# Designing a minibinder against GrpE

The binder covers a helical face of GrpE from Candidatus Nomurabacteria, together with a few neighbouring strand and loop residues. Aliphatic and aromatic side chains line this surface, with polar and charged groups among them.

Target sequence: MDENWRKGVEYIYSQMNTVFEEYGVKAVGEVGESFDPVIHQPVEMVPTDKKEEDHKVSSVVQKGYKLGERVLRPARVNLYEYKDGDK

Starting binder, 94 residues: QLEKFFKKYSNIKSPKFSGGSRDSDFRYVVRKLAKSGDGGLELLIDLLDIFEEYEKLKSPEEIFEKADKKVSRNLKDPELRRLLLSYFFLRLIQ

The two are predicted to dock like this:
């Protein structure tokens, strides 16, 4: 019932991200990104009737991280797949 | 509820750095892991996963147990393990 431990979690997270920023470690995997097989690992395809969403990230299952050009871990993502209908 | 948790970690202490801050001790350990090249960044990323899902987390014991398991399996240096886990314990319990 005490929310202090949630503030503790947020503080730990913030401190770790500060160090990541110092070392140039960047999160990858955001909704709306175009699929890139170097940084994304697809988990599931989600249908869409909007052609412009085809192969864009629909949701992020697990963030990935990179350091410069080095992919430390790809993001696990769900992707939109355009259904072949005349919309 | 916390009794098991306190028994396991009741003797955790953190040394002070210049400036007397446990936050500084924690950042020192995180920086050391980040540049180690020995799986340290991967460990930090796994810890971020655990902490990022705090909205789904049910109790501080659950969070600490997940972090303890990950750190104990992947960080060989016992002094760094103790410093890191003592900071997590401090922030989650106090």

All structures and binding effects described here are computed, and none is measured. Each variant is built on and compared with the reference, the best design so far. Mutations are always in the binder, and the residues they contact belong to the target.

## Variant 1

Arg27Glu, Asp46Thr, Phe51Leu and Tyr87Leu come together. Arg27 hydrogen-bonds to target Gln15, Asp46 has no stable partner, Phe51 lies against Val9, Ile12 and Met16, and Tyr87 touches Ile12.

Predicted binding is greatly reduced. Glu27 loses the hydrogen bond, Leu87 leaves Ile12, and Leu51 trades Met16 for Tyr13. The losses at 27 and 87 are plausible causes.

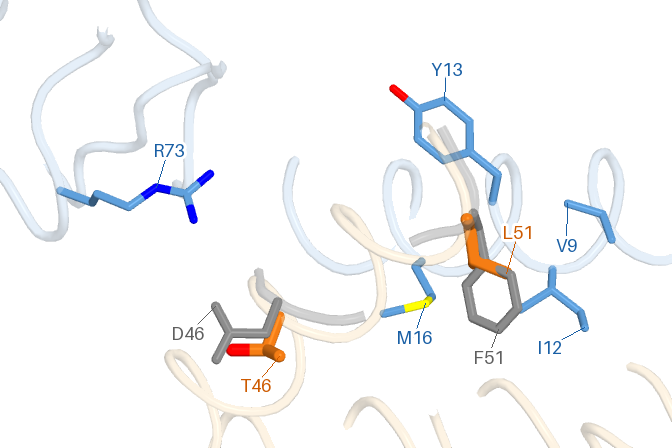
Phe51Leu and Asp46Thr with target Val9, Ile12, Tyr13, Met16 and Arg73, showing old side chains in gray, new ones in orange and target residues in blue. The close-ups each come from a single predicted structure, whose polar contacts are dashed; the text follows the consensus of the predictions, so the two can differ.

## Variant 2

The mutations are Lys35Glu, Asp49Gly and Leu92Gln. Lys35 rests on target Tyr23, Asp49 bonds to Gln62 and Arg73, and Leu92 covers Val9 and Ile12.

Predicted affinity falls sharply. Glu35 and Gly49 make no lasting contacts, and Gln92 only grazes the target. Removing Asp49's polar bonds and putting an amide on a hydrophobic patch may both be costly.

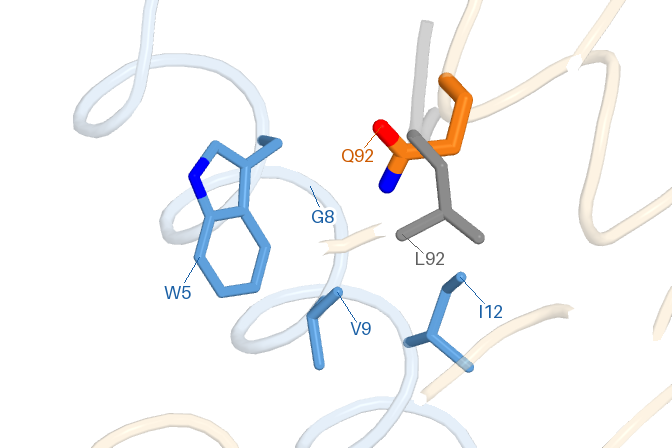
Leu92Gln near target Trp5, Gly8, Val9 and Ile12.

## Variant 3

This variant combines Leu48Met, Phe51Leu and Ile93Leu. Leu48 contacts target Tyr13, Met16, Phe20 and Tyr65, Phe51 contacts Val9, Ile12 and Met16, and Ile93 has no regular partner.

Predicted binding is improved, and this becomes the reference. Met48 exchanges Tyr65 for Asn17, while Leu51 again swaps Met16 for Tyr13. Flexible methionine may fit the helical face better, though no mutation is isolated. Phe51Leu alone now seems unlikely to explain variant 1.

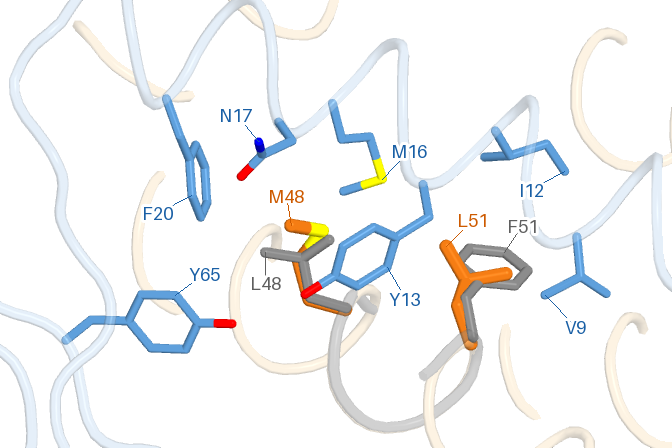
Leu48Met and Phe51Leu with target Val9, Ile12, Tyr13, Met16, Asn17, Phe20 and Tyr65.

## Variant 4

Next come Arg27Asn, Met48Tyr and Ser59Asn. Arg27 bonds to target Gln15 and touches Val19, Met48 spans Tyr13, Met16, Asn17 and Phe20, and Ser59 brushes Trp5.

The set is expected to reduce affinity. Tyr48 adds hydrogen bonds to Tyr13 and Asn17, but the short Asn27 scarcely reaches Gln15. That loss may outweigh the new bonds, or the ring may fit less comfortably.

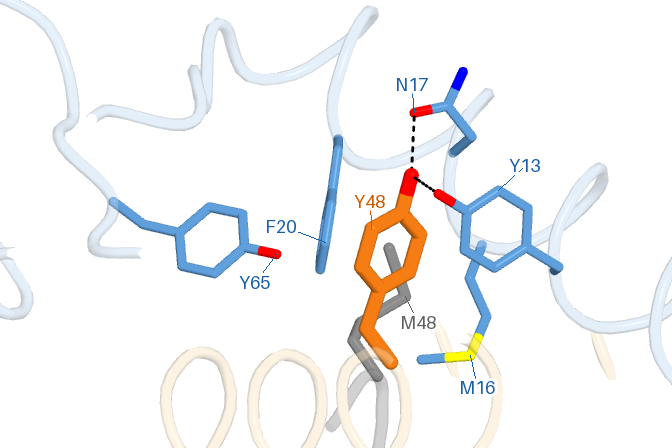
Met48Tyr among target Tyr13, Met16, Asn17, Phe20 and Tyr65.

## Variant 5

Ala34Val, Ile45Leu and Leu51Arg alter three nonpolar positions. Ala34 touches target Tyr23, Ile45 meets Phe20, Tyr65 and Leu72, and Leu51 meets Val9, Ile12 and Tyr13.

Predicted binding is essentially unchanged, so the reference stays. Val34 keeps Tyr23, and Leu45 trades Leu72 for Arg73. Arg51 gives up Val9 and Ile12 but forms a salt bridge with Glu10, which may offset the lost packing.

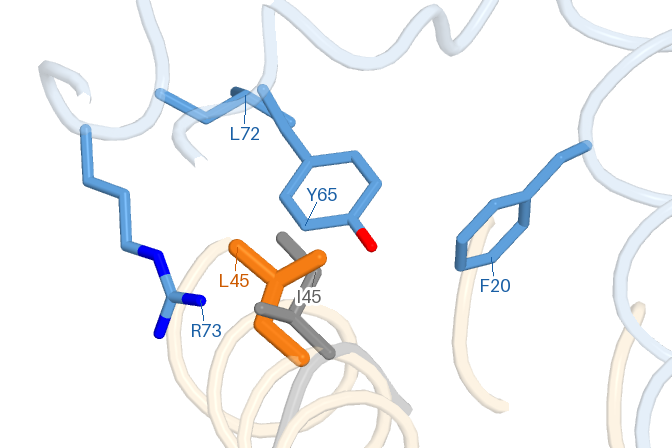
Ile45Leu with target Phe20, Tyr65, Leu72 and Arg73.

## Variant 6

Here the mutations are Ala34Tyr, Ser59Ile and Leu92Lys. Ala34 sits against target Tyr23, Ser59 skims Trp5, and Leu92 covers Val9 and Ile12.

Predicted binding is much reduced, and the complex cannot be modelled reliably, so its contacts are unknown. A charge on the hydrophobic patch or crowding at 34 could be responsible.

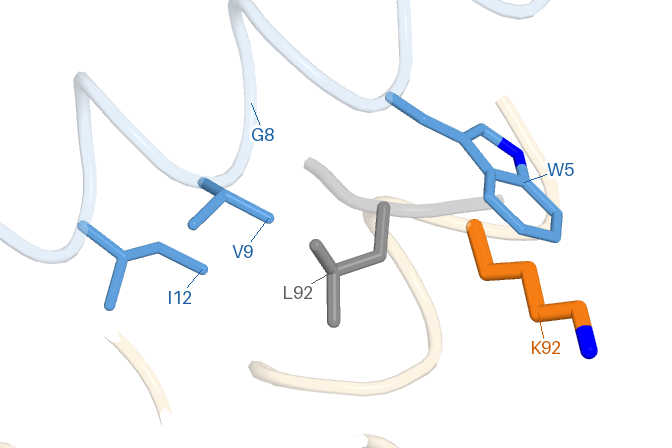
Leu92Lys with target Trp5, Gly8, Val9 and Ile12.

## Variant 7

Leu41Ile and Tyr87Arg accompany the reversion Leu51Phe. Leu41 nestles against target Phe20, Val25 and Leu72, Leu51 against Val9, Ile12 and Tyr13, and Tyr87 against Ile12.

Predicted affinity falls steeply. Phe51 adds Met16, but Ile41 retains only a faint contact with Leu72, and Arg87 leaves Ile12. Lost hydrophobic packing at these two sites is the likely cost.

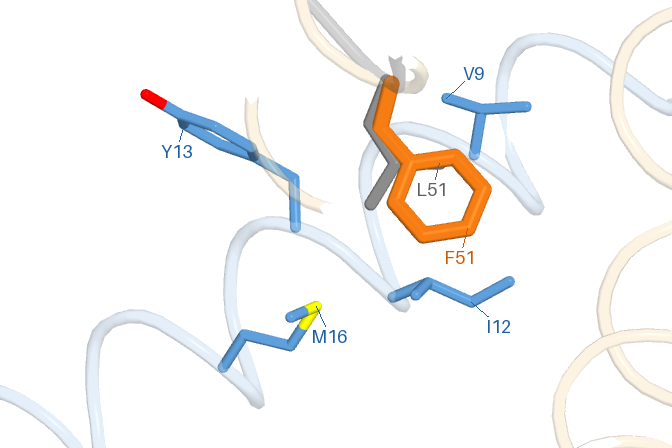
Leu51Phe beside target Val9, Ile12, Tyr13 and Met16.

## Variant 8

This variant carries Arg31Lys, Ile63Leu and Tyr87Ala. Arg31 touches target Val19 and forms a salt bridge with Glu22, while Ile63 contacts Trp5 and Tyr87 contacts Ile12.

These mutations are expected to reduce affinity greatly. Leu63 keeps Trp5, but Lys31 shifts to Tyr23 despite retaining the charge, and Ala87 falls short of Ile12. Each replacement of Tyr87 has lost that contact in a much poorer design, suggesting that the ring matters.

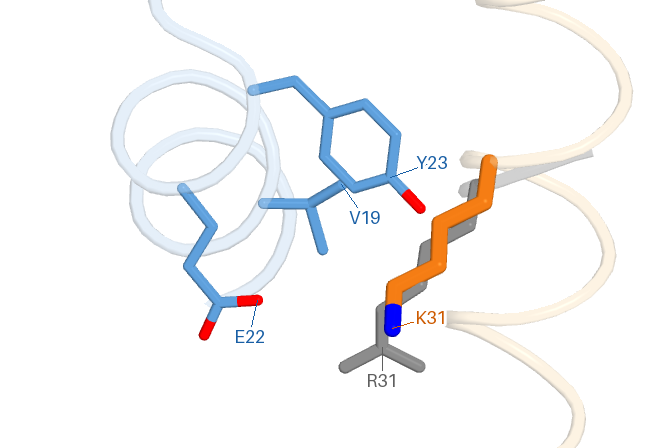
Arg31Lys near target Val19, Glu22 and Tyr23.

## Variant 9

Arg31Gln is joined by Leu47Tyr and Lys58Leu. Arg31 engages target Val19 and Glu22, Leu47 touches Met16, and Lys58 lightly contacts Trp5.

Predicted binding is strongly reduced. Gln31 moves to Tyr23, Tyr47 keeps Met16, and Leu58 drifts from the target. Binder Arg27 takes up Glu22, but binder Phe26 loses Ile12, so a disturbed fit along helix 2 may contribute.

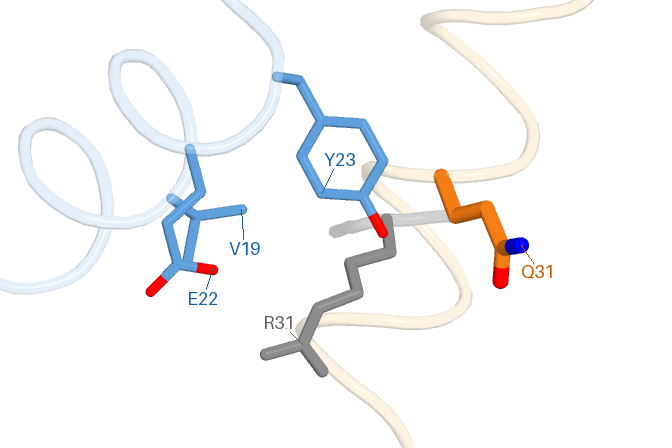
Arg31Gln with target Val19, Glu22 and Tyr23.

## Variant 10

The mutations are Ala34Arg, Leu51Ala, Arg91Ser and Leu92Ile. Ala34 touches target Tyr23. Leu51, Arg91 and Leu92 all meet Ile12, with both leucines also on Val9, Leu51 on Tyr13, and Arg91 on Gly8 and Tyr11.

Predicted affinity falls by a wide margin. Arg34 keeps Tyr23 and Ile92 adds Trp5, but Ala51 retains only Tyr13 and Ser91 only Ile12. Shrinking both side chains probably leaves the hydrophobic patch poorly covered.

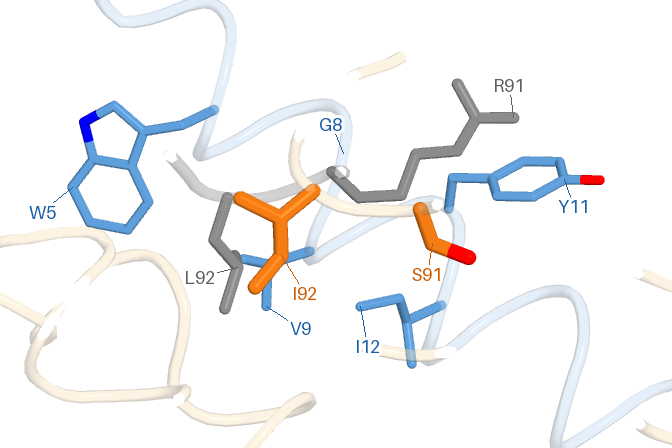
Leu92Ile and Arg91Ser with target Trp5, Gly8, Val9, Tyr11 and Ile12.

## Variant 11

Arg27Lys, Arg31Met, Leu44Tyr and Phe88Tyr are combined. The arginines bond to target Gln15 and Glu22 respectively, Leu44 lies on Met16 and Phe20, and Phe88 lies on Ile12.

Predicted binding is reduced. Tyr44 gains a hydrogen bond to the Met16 backbone, and Lys27 turns from Gln15 to Glu22. Met31 hardly touches the target, and Tyr88 moves to Met16. The new polar bonds apparently fail to repay the losses.

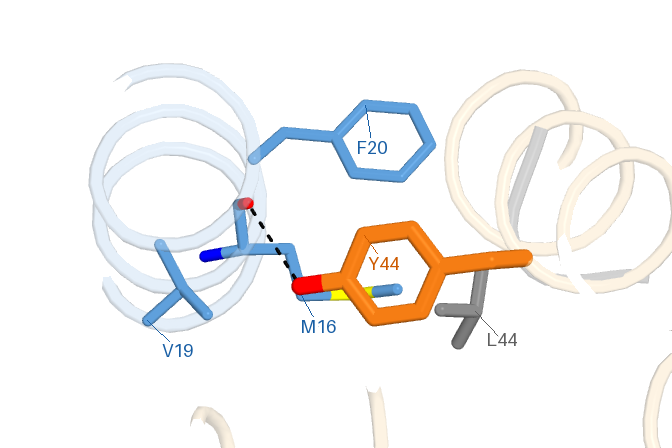
Leu44Tyr beside target Met16, Val19 and Phe20.

## Variant 12

This set comprises Phe26Leu, Leu41Val, Glu52Gln and Ser59Leu. Phe26 covers target Ile12, Gln15 and Met16, and Leu41 covers Phe20, Val25 and Leu72. Glu52 bonds to Tyr13 and Lys63, while Ser59 grazes Trp5.

A large fall in affinity is predicted. Leu26 loses Met16, Val41 keeps only Phe20, neutral Gln52 loses the Lys63 salt bridge, and Leu59 has no stable contact. Several losses probably add up.

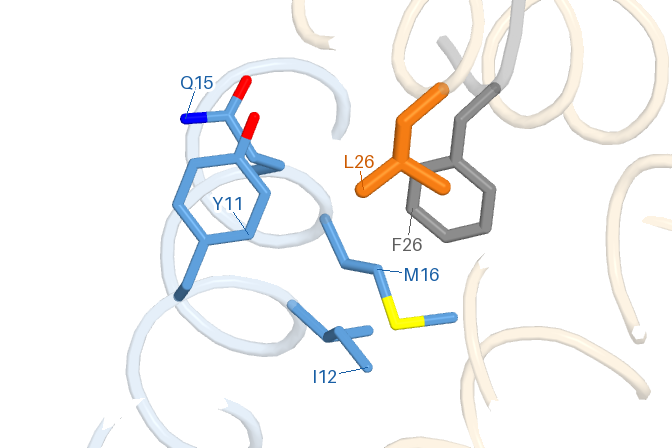
Phe26Leu with target Tyr11, Ile12, Gln15 and Met16.

## Variant 13

The mutations are Val30Ala, Ala34Pro, Tyr54Arg and Phe88Ile. Val30 touches target Met16 and Val19, Ala34 touches Tyr23, and Phe88 touches Ile12. Tyr54 contacts Arg6 and Val9 and hydrogen-bonds to Glu10.

Predicted affinity falls. Arg54 forms a salt bridge with Glu10, but Ala30 loses Met16, Pro34 leaves Tyr23, and Ile88 scarcely meets Ile12. Thinner packing may be the cause, and proline could also distort helix 2.

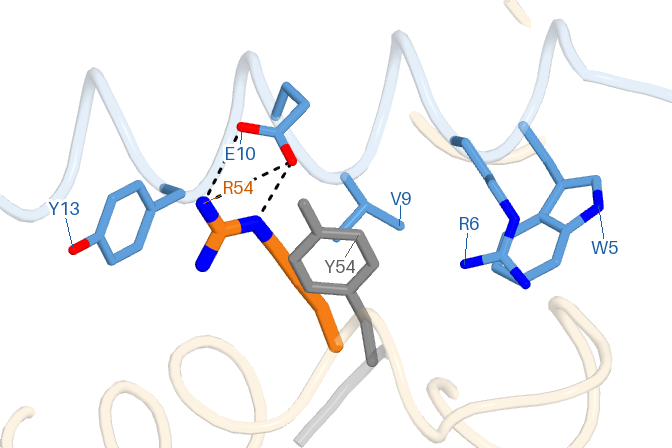
Tyr54Arg near target Trp5, Arg6, Val9, Glu10 and Tyr13.

## Variant 14

Asp23Tyr, Leu41Tyr and Glu52Met come next. Asp23 hydrogen-bonds to target Tyr11 and touches Gln15, Leu41 meets Phe20, Val25 and Leu72, and Glu52 bonds to Tyr13 and Lys63.

This combination is expected to reduce affinity. Tyr41 preserves leucine's contacts, but the binder's new Tyr23 loses Tyr11, and Met52 merely rests on Tyr13. Removing the carboxylates and their bonds is the likelier explanation.

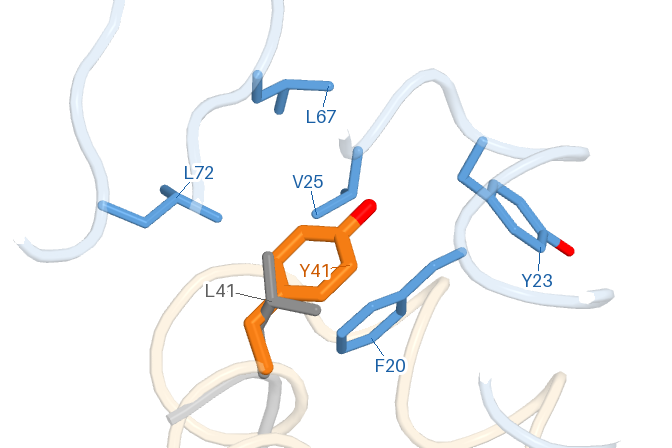
Leu41Tyr among target Phe20, Tyr23, Val25, Leu67 and Leu72.

## Variant 15

Ala34Gly and Phe88Tyr are paired with Arg91Ile. Ala34 contacts target Tyr23, Phe88 contacts Ile12, and Arg91 stretches across Gly8, Tyr11 and Ile12.

Predicted binding is greatly reduced. Gly34 only brushes Tyr23, Tyr88 again shifts to Met16, and Ile91 keeps just Ile12. Glycine may weaken helix 2, and the added hydroxyl at 88 may steer the ring off Ile12.

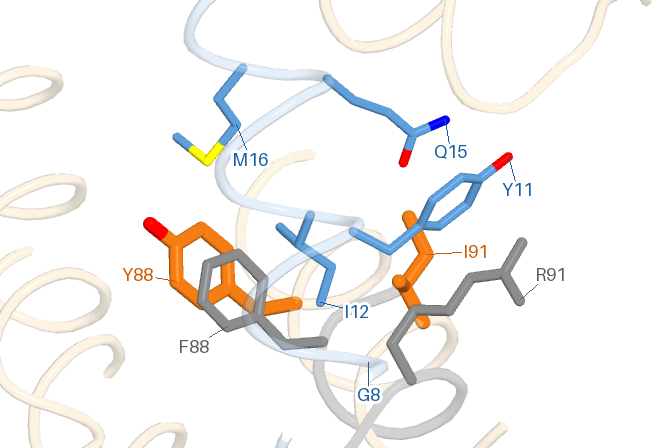
Arg91Ile and Phe88Tyr with target Gly8, Tyr11, Ile12, Gln15 and Met16.

## Variant 16

This variant has Ala34Ile, Lys35Glu, Tyr54Ala and Arg91Val. Ala34 and Lys35 touch target Tyr23. Tyr54 contacts Arg6, Val9 and Glu10, and Arg91 contacts Gly8, Tyr11 and Ile12.

The mutations are expected to enhance affinity, making this the new reference. Ile34 reaches Phe20 as well as Tyr23, and Glu35 hydrogen-bonds to Tyr23, which it does not in variant 2. Ala54 loses Glu10 but keeps Val9 and a backbone bond to Arg6, while Val91 keeps Gly8 and Ile12. A closer fit around Tyr23 may explain the gain, though the contributions cannot be separated.

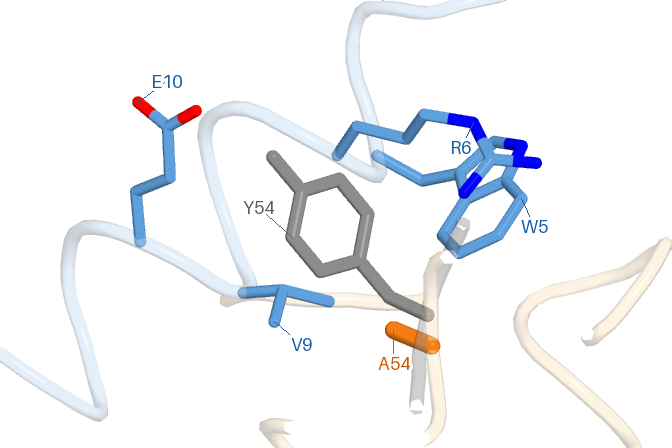
Tyr54Ala beside target Trp5, Arg6, Val9 and Glu10.

## The resulting design

Variant 16 is the best overall, carrying its own mutations plus Leu48Met, Phe51Leu and Ile93Leu from variant 3. Its predicted binding is greatly improved over the start, and its interface is modelled with confidence.

Final sequence: QLEKFFKKYSNIKSPKFSGGSRDSDFRYVVRKLIESGDGGLELLIDLMDILEEAEKLKSPEEIFEKADKKVSRNLKDPELRRLLLSYFFLVLLQ

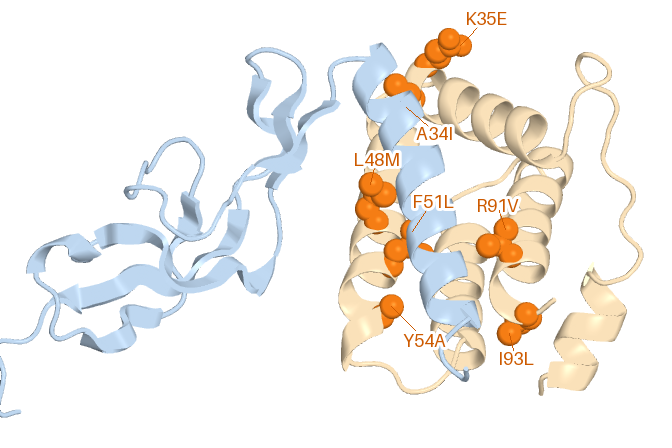
The whole final complex, with the target pale blue, the binder pale orange and side chains that differ from the start as orange spheres.

## What this target wants

The predictions favor hydrophobic cover along the target's helical face. Binder Phe26, Leu51, Tyr87, Phe88, Val91 and Leu92 surround target Ile12, while Leu41, Leu44, Ile45 and Met48 gather on Phe20. At 34, isoleucine bridges target Phe20 and Tyr23.

They also favor polar partners at the edges: binder Asp23 for target Tyr11, Arg27 for Gln15, Arg31 for Glu22, Glu35 for Tyr23, Asp49 for Gln62 and Arg73, and Glu52 for Tyr13 and Lys63. Binder position 54 tolerates a small side chain, and 51 can accept an arginine that reaches target Glu10.

Since mutations always come in groups, the cautions are inferences. The predictions argue against replacing binder Tyr87, Phe88 or the arginines at 27 and 31, and against polar residues at 92, beta-branched residues at 41, and glycine or proline at 34. They favor new polar bonds only where the surrounding packing and existing bonds largely survive.